Variants of a nanobody against a Fibrobacter zinc/iron-chelating domain-containing protein

The target is a zinc/iron-chelating domain-containing protein from Fibrobacter: MESYREYFPTKAFRVAEMRLATLLRAERDRLDAIAASLGRESAIGPDNLLEELPRIKDFTREYHRLFSEYLEAVLPQQPRPIQCRPACGNCCHHYPMSVEPFELVTLYCDLRGRNDLLDIMEACQVRSSLFSKFFETRRAEGGVPDQMDLDDYAEDKALHDYFSAWNPCPFSDKKGDCTVYPLRPVSCRMYFSETDPKFCTPEHLQTPENDSYIVYLPDSIEDAVYGISEHYALLDLPESYFGGLLAVNRFEGLIGENRE

The starting nanobody, numbered sequentially along its chain: DVQLVESGGGLVQAGGSLRLSCAASGFTFKFYDMYWGRQAPGKGREWVSGIRSGDGSTYYASSVKGRFTISRDNAKNTLYLQMNNLKPEDTALYYCATRRRRRVGGVLWRVYWGQGTQVTVSS

The predicted pose of the binder on its target:
């Protein structure tokens, strides 16, 4: 299992955290006002998604930019420099979880202009179905320790099974480059290795040759992000990457008519 | 920062009852699953009970099922554990816990623990 890495509160870190907090507070205030004006708990629904798209896309791009600045403040604090480099796709064989609805919507707007959209959606369906099969198999096995939630236990096992099956991400090209690199969800941007990336494989992941880790956002920032994502509840999007993109597709008629 | 502060522990005779409380701050309590764990002397920490943020569904270790009840009050940011028919083997340091909402690959859940409250059950 990858280890967690935490921040140290340097000046650069505090500035990066403040910028993220400011962006998220401003967006939360905007969405709260929309929800209040509509008399409901969630600001974004099928009825206003098209109208809101430009703002959702601008927010998501700024969120991703500020996350990159946050990483620039955190990664130099680590004991060794990262060995990750372009065209390494090994950690992209994990099943991506915890993708925010505003990230899914923004990415889908970009994807639907591509000539390979149908191929991508088929690949997402294959990966989503494969993960679901692993999950249901593990859930049916039982054997969960009494003190654990069965679904949590089954999910952990399914995530391991999926990585072991070694399927490339639908967005990986033959060179190992991510074809949506500027629009990657934050969860795809949190993996790092201080060792040779060749060890970021199922064979090596839990061995001494591998020192890979996850850099998380501060807890207050994660909480703020979730508060924004709750404003998208009426879209009923799963949090998973591939399942989420498939679900966004049911709004394709609305999104497709207003590309700009 | 996440802060979890347990209270309500103490010394009680076998068969007695205690109610533990956990005051939570530093996060939007209603968005997070909450848990009780415990650590008996000379043993590792074990999960006792959990309650989901969404539908409020609960689960229990078999050793406490039927005797312990987990509940939450989202308006007060407080988690509870009602412990009835206590046994000497329930003697432990009891911890309130929560975990990150974000799941990233095959990484183990990051769990946040309180400092704990001691429960001692005399025979």
């Amino acid at each position: 299992m990858e280890s967690y890495r935490e921040y140290f509160p340097t000046k650069a870190f505090r500035v990066a955290e403040m910028r993220l907090a400011t962006l998220l507070r401003a967006e939360r205030d905007r969405l709260d006002a929309i929800a209040a004006s509509l008399g409901r708990e969630s600001a974004i629904g099928p009825d206003n998604l098209l109208e809101e798209l430009p703002r959702i896309k601008d927010f998501t791009r700024e969120y991703h930019r500020l996350f990159s600045e946050y990483l620039e403040a955190v990664l130099p604090q680590q004991p060794r420099p990262i060995q990750c480099r372009p065209a390494c796709g090994n950690c992209c064989h994990h099943y991506p979880m915890s993708v925010e609805p505003f990230e899914l919507v923004t990415l889908y707007c970009d994807l639907r202009g591509r000539n390979d959209l149908l191929d991508i959606m088929e690949a997402c369906q294959v990966r989503s179905s494969l993960f679901s099969k692993f999950f249901e198999t593990r859930r049916a096995e039982g054997g969960v320790p009494d003190q654990m939630d069965l679904d949590d236990y089954a999910e952990d096992k399914a995530l391991h099974d999926y990585f072991s099956a070694w399927n490339p991400c639908p967005f990986s090209d033959k060179k190992g480059d991510c074809t949506v690199y500027p629009l990657r969800p934050v969860s795809c941007r949190m993996y790092f290795s201080e060792t040779d990336p060749k060890f970021c494989t199922p064979e090596h992941l839990q061995t001494p040759e591998n020192d890979s880790y996850i850099v998380y956002l501060p807890d207050s920032i994660e909480d703020a992000v979730y508060g924004i994502s709750e404003h998208y509840a009426l879209l009923d999007l799963p949090e998973s990457y591939f399942g989420g993109l498939l679900a966004v597709n049911r709004f394709e008629g609305l999104i497709g008519e207003n590309r700009e | 920062d996440v802060q979890l502060v347990e209270s309500g522990g103490g010394l009680v005779q076998a068969g007695g009852s205690l109610r533990l409380s956990c005051a939570a701050s530093g996060f939007t309590f209603k968005f997070y699953d909450m848990y009780w764990g415990r650590q008996a002397p000379g043993k590792g920490r074990e999960w006792v009970s959990g309650i989901r943020s969404g539908d409020g569904s609960t689960y229990y270790a078999s050793s406490v099922k039927g005797r312990f009840t987990i509940s939450r009050d989202n308006a007060k940011n407080t988690l509870y554990l009602q412990m009835n028919n206590l046994k000497p083997e329930d003697t432990a340091l009891y911890y309130c816990a929560t975990r990150r909402r974000r799941r990233v690959g095959g990484v183990l859940w990051r769990v946040y623990w309180g400092q704990g409250t001691q429960v001692t059950v005399s025979s």

None of these binders has been made or assayed; structures and outcomes alike are predictions.

Round 1 swaps arginine 100 to isoleucine and arginine 103 to glutamine, both in the binder's CDR3. The variant is predicted to bind far worse than the start. Arg100 forms a salt bridge with target Asp219, and Arg103 does the same with target Glu155 and Asp156. With both replaced, the model cannot place the binder reliably. Removing positive charge opposite acidic residues is a likely cause, though the swaps cannot be judged separately. The start remains the running best.

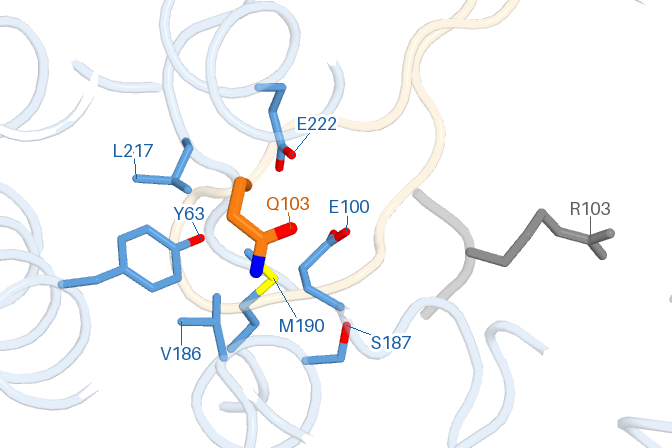
Arginine 103 to glutamine, laid onto the earlier pose, with the old side chain gray, the new one orange and target residues, including Glu100, Met190 and Glu222, blue. Here and below, any dashes link polar atoms that lie close in one sampled model; the description keeps to bonds found in a majority of the models.

Round 2 changes phenylalanine 31 to glutamine in CDR1 and arginine 99 to lysine in CDR3. The modelled interaction gets weaker, and neither swap is kept. Phe31 rests against target Tyr226, Gly227 and Glu230, while Arg99 pairs with target Asp152. The variant has no dependable pose to inspect. Since lysine preserves the charge, losing a hydrophobic side chain at 31 is the more plausible cause.

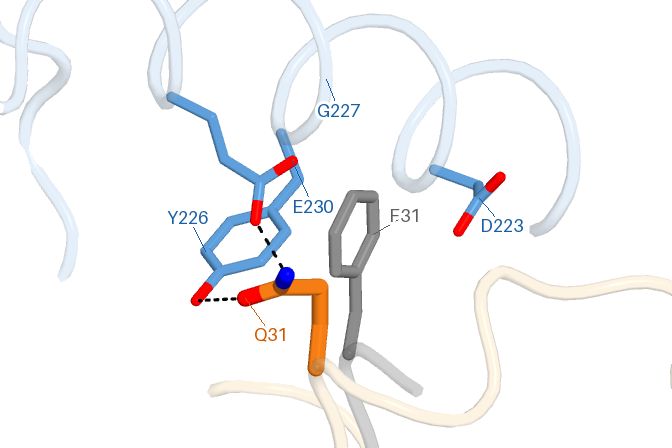
Phenylalanine 31 to glutamine, beside target Asp223, Tyr226, Gly227 and Glu230.

Round 3 makes a single CDR3 swap, arginine 110 to lysine. It is predicted to be beneficial and gives a new running best. Arg110 has a salt bridge to target Glu6 and a backbone hydrogen bond to target Tyr4. Lys110 gives these up, stays against Tyr4 and hydrogen bonds to target Tyr216. The shorter side chain may fit better here, but the contacts alone do not explain why the trade pays.

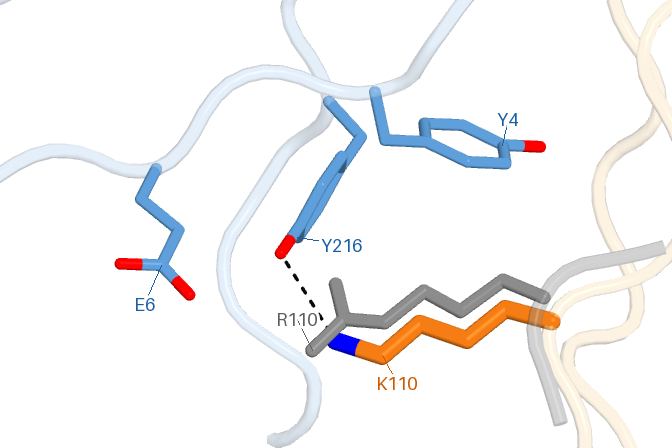
Arginine 110 to lysine, with target Tyr4, Glu6 and Tyr216.

Round 4 combines arginine 99 to lysine with tryptophan 109 to arginine, both in CDR3. The result scores above the running best, and both swaps carry forward. Trp109 only grazes target Glu155 and Asp156, whereas Arg109 forms a salt bridge with target Asp152, which Lys99 also holds. Nearby, binder Arg52 moves from Asp152 to target Asp151, and binder Arg103 picks up Asp152. Extra positive charge facing this acidic helix probably helps, although neither swap is tested alone.

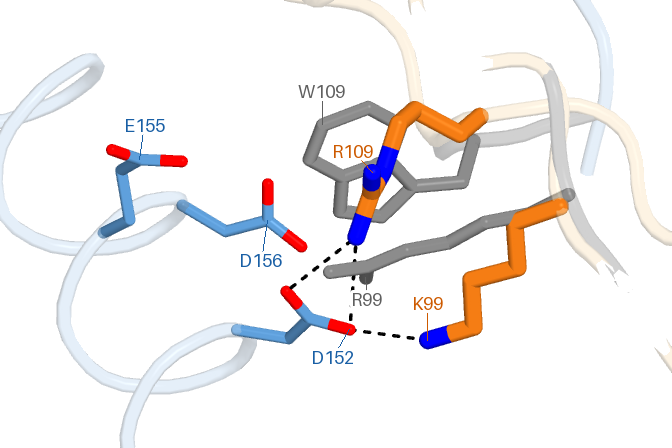
Tryptophan 109 to arginine and arginine 99 to lysine, with target Asp152, Glu155 and Asp156.

Round 5 changes glycine 105 to proline in CDR3. By the model, this variant is far less likely to bind, so it is set aside. The Gly105 backbone hydrogen bonds to target Tyr191. Proline lies against target His94 and Leu159 but lacks that bond. The pose shifts, and binder Arg102 loses its hydrogen bond to the backbone of target Ser98. In this sequence, the rigid ring seems to gain packing at the expense of the loop's placement.

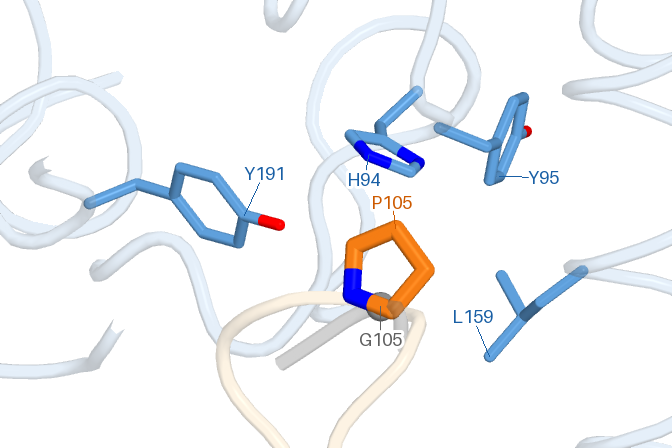
Glycine 105 to proline, among target His94, Tyr95, Leu159 and Tyr191.

Round 6 swaps tyrosine 35 to tryptophan in CDR1 and arginine 100 to tyrosine in CDR3. The pair is predicted to be strongly deleterious and is dropped. Tyr35 makes only marginal contact with target Asp152, but Arg100 lies on target Tyr216 and pairs with target Asp219. The model finds no convincing placement for the variant. As in round 1, the missing charge at 100 is a reasonable suspect, though the bulk of tryptophan could also matter.

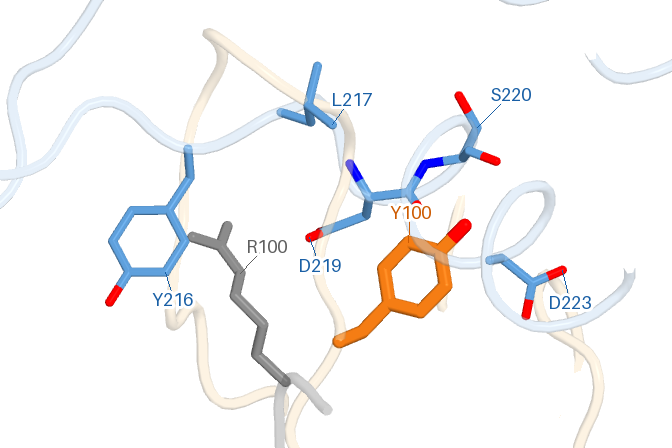
Arginine 100 to tyrosine, laid onto the earlier pose, near target Tyr216, Leu217 and Asp219.

Round 7 tries arginine 103 to lysine with glycine 105 to serine. Together they are predicted to be about neutral, and the running best stands. Lys103 retains the backbone hydrogen bond to target Ser98 and the salt bridge to target Glu155, but loses those to Asp152 and Asp156. Ser105 preserves the bond to target Tyr191, adds one to target His94 and touches target Leu159. Both swaps may be harmless, or a gain at one may offset a loss at the other.

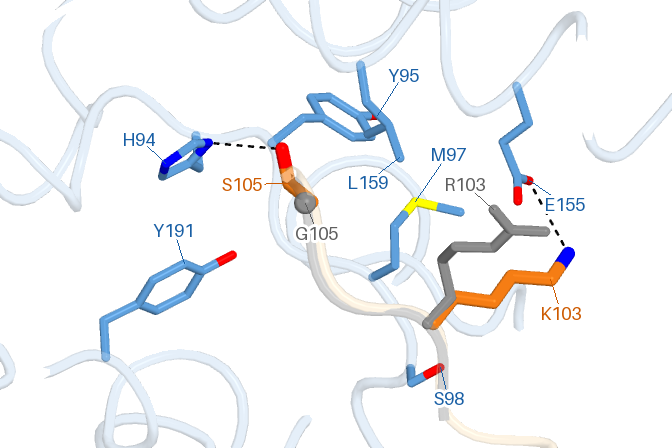
Arginine 103 to lysine and glycine 105 to serine, with target His94, Ser98, Glu155 and Tyr191.

Round 8 returns lysine 99 to arginine and changes arginine 103 to proline. The modelled interaction gets much weaker, and neither is retained. Arg99 scarcely reaches target Asp152, with which lysine pairs. Pro103 has none of arginine's salt bridges to the acidic helix and sits instead against target Ser187, Met190, Ile214 and Tyr216. Its binder neighbor Arg102 loses hydrogen bonds to target Ser98 and Ser187, which suggests a rearranged loop as well as lost charge.

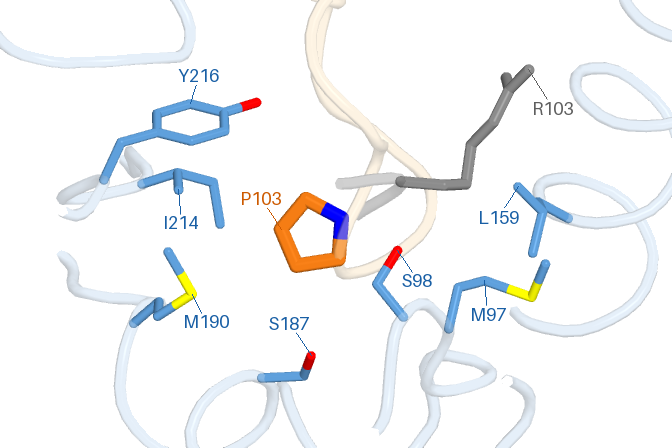
Arginine 103 to proline, with target Met97, Ser187, Met190, Ile214 and Tyr216.

Round 9 pairs phenylalanine 31 to leucine with glycine 105 to proline. This variant is predicted to bind better and becomes the running best. Leu31 keeps phenylalanine's contact with target Tyr226 and Glu230, though not Gly227, and binder Tyr32 now also meets Tyr226. Pro105 settles against target His94 and Leu159, this time preserving the backbone hydrogen bond to target Tyr191. Only Leu31 separates this sequence from that of round 5, so leucine helps when proline is present. It may let the binder seat in a way that accommodates the stiffer loop, but its effect without proline is untested.

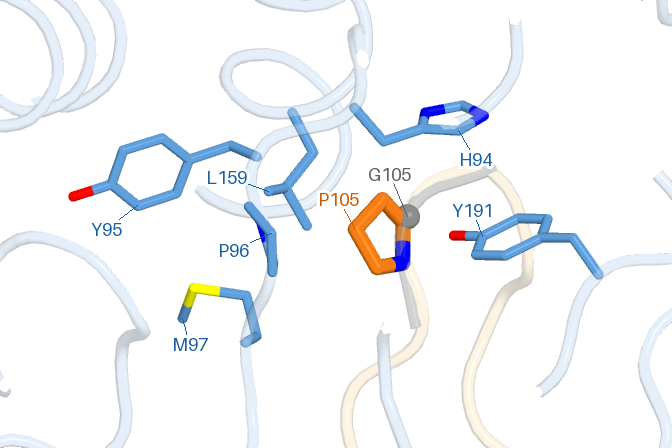
Glycine 105 to proline, with target His94, Pro96, Met97, Leu159 and Tyr191.

Round 10 swaps phenylalanine 27 to lysine in CDR1 and arginine 103 to histidine in CDR3. It scores far below the running best and is discarded. Phe27 just brushes target Asp223; Lys27 makes no lasting contact, and neighboring Thr28 loses its hydrogen bonds to that aspartate. His103 hydrogen bonds to target Glu155 and Asp156, but histidine is mostly uncharged and the salt bridges disappear. Either loop could account for the decline.

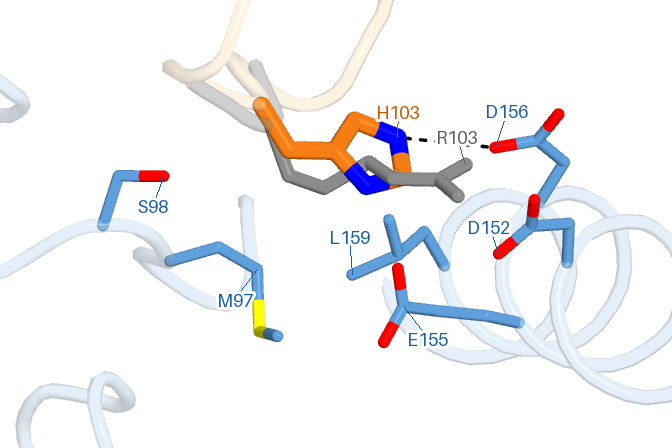
Arginine 103 to histidine, with target Ser98, Asp152, Glu155 and Asp156.

Round 11 changes only valine 104 to tyrosine in CDR3. The swap is predicted to be deleterious, so valine stays. Val104 fits among target Tyr191, Ile214 and Tyr216. Tyrosine reaches target His94 and hydrogen bonds to the backbone of target Cys91, but leaves Tyr216. Meanwhile binder Arg102 loses its contact with target Met190 and its salt bridge to target Glu222. The larger ring appears to disturb more than it adds.

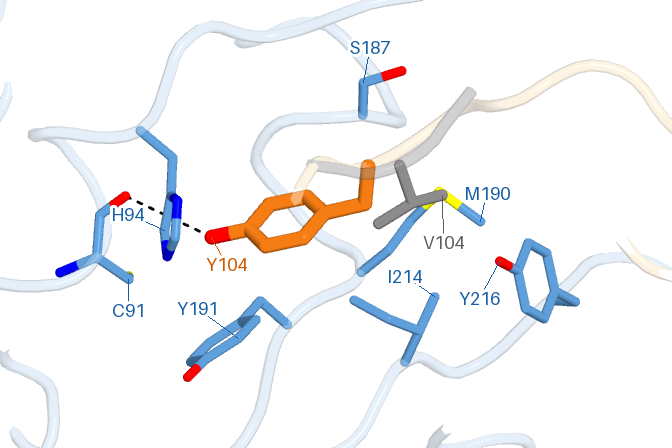
Valine 104 to tyrosine, with target Cys91, His94, Tyr191, Ile214 and Tyr216.

Round 12 changes phenylalanine 27 to asparagine in CDR1 and arginine 101 to asparagine in CDR3. Predicted binding is far worse, leaving the running best unchanged. Asn101 still touches target Tyr226 but cannot replace arginine's salt bridge to target Glu239. Asn27 holds no consistent contact, and binder Thr28 again loses its backbone hydrogen bond to target Asp223. Lost charge and a loosened CDR1 may both contribute.

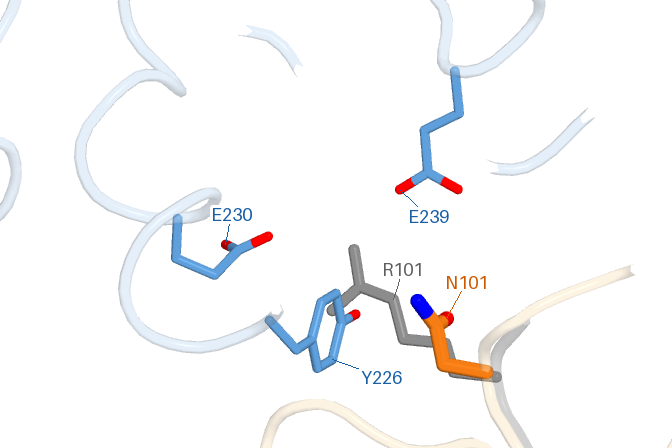
Arginine 101 to asparagine, beside target Tyr226, Glu230 and Glu239.

Round 13 combines arginine 103 to tyrosine with valine 104 to tyrosine. The model rates the variant less likely to bind, and it is not carried forward. Tyr103 stays against target Met97 and Leu159, with a hydrogen bond to target Asp156 in place of arginine's salt bridges. Tyr104 leaves target Tyr191 for Met190 and hydrogen bonds to target Glu222, while binder Pro105 loses its bond to Tyr191. Because Tyr104 alone also scores below the running best, the drop cannot be pinned on position 103.

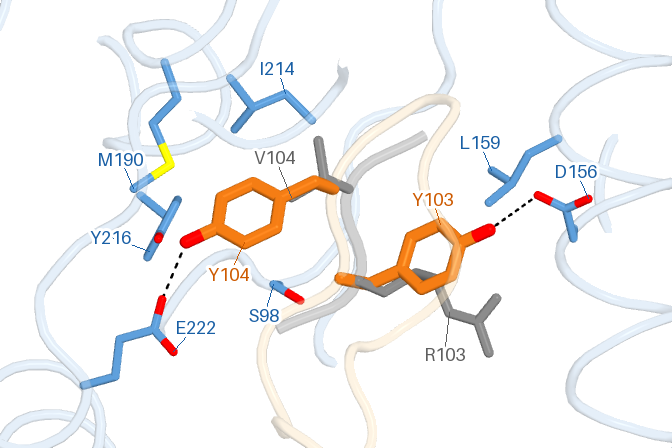
Arginine 103 to tyrosine and valine 104 to tyrosine, with target Asp156, Leu159, Met190 and Glu222.

Round 14 swaps leucine 31 to asparagine in CDR1 and valine 107 to isoleucine in CDR3. The modelled interaction weakens sharply, and both are dropped. Asn31 touches target Tyr226 and bonds to it through the backbone, but loses leucine's contact with target Glu230. Ile107 keeps valine's contact with target Ile214 and adds target Ser3. A polar residue at 31 is the likelier problem, echoing round 2, though these modest changes do not fully explain so large a fall.

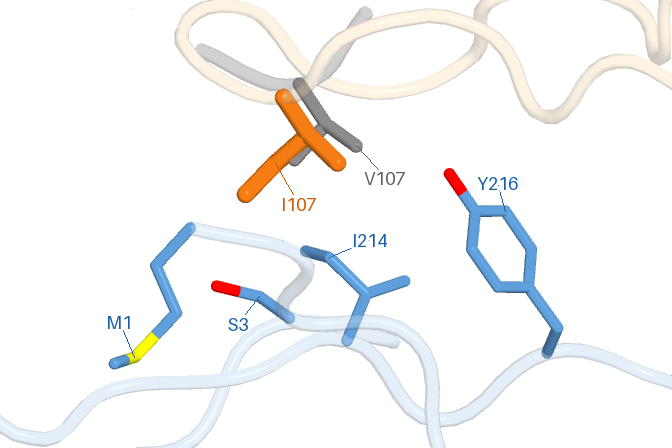
Valine 107 to isoleucine, with target Met1, Ser3, Ile214 and Tyr216.

The best design overall comes from round 9 and carries Leu31, Lys99, Pro105, Arg109 and Lys110. Its interface is modelled with confidence, and it is predicted to bind far better than the start: DVQLVESGGGLVQAGGSLRLSCAASGFTFKLYDMYWGRQAPGKGREWVSGIRSGDGSTYYASSVKGRFTISRDNAKNTLYLQMNNLKPEDTALYYCATKRRRRVPGVLRKVYWGQGTQVTVSS

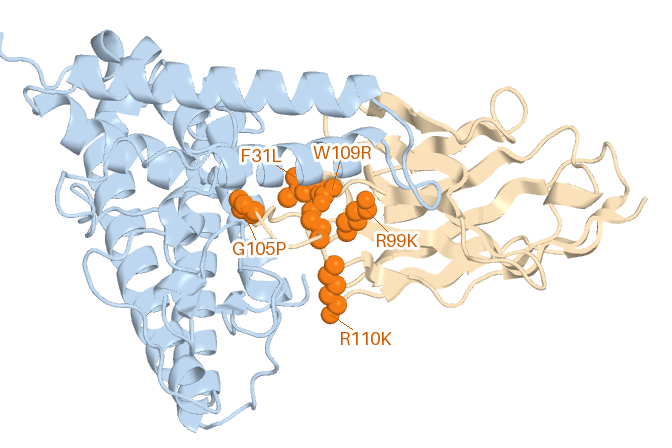
The final complex, with the target pale blue, the binder pale orange and side chains that differ from the start as orange spheres.

Against this target, the predictions favor a positively charged CDR3. Binder Lys99 and Arg109 pair with target Asp152, Arg100 with Asp219, Arg101 with Glu239, Arg102 with Glu222, and Arg103 with Asp152, Glu155 and Asp156. Lysine is preferred to arginine at 110 and is tolerated at 103 alongside Ser105.

They also favor compact nonpolar side chains: binder Val104 among target Tyr191, Ile214 and Tyr216, and binder Leu31 on target Tyr226 and Glu230, close to where binder Thr28 and Tyr32 hydrogen bond to target Asp223. Binder position 105 should keep its backbone bond to target Tyr191, which proline does with Leu31 but not with Phe31. The clearest things to avoid are tyrosine at 104 and Pro105 with Phe31. Polar residues at 27 or 31 and uncharged ones at 100, 101 or 103 also look unfavorable, though that evidence comes entirely from paired swaps.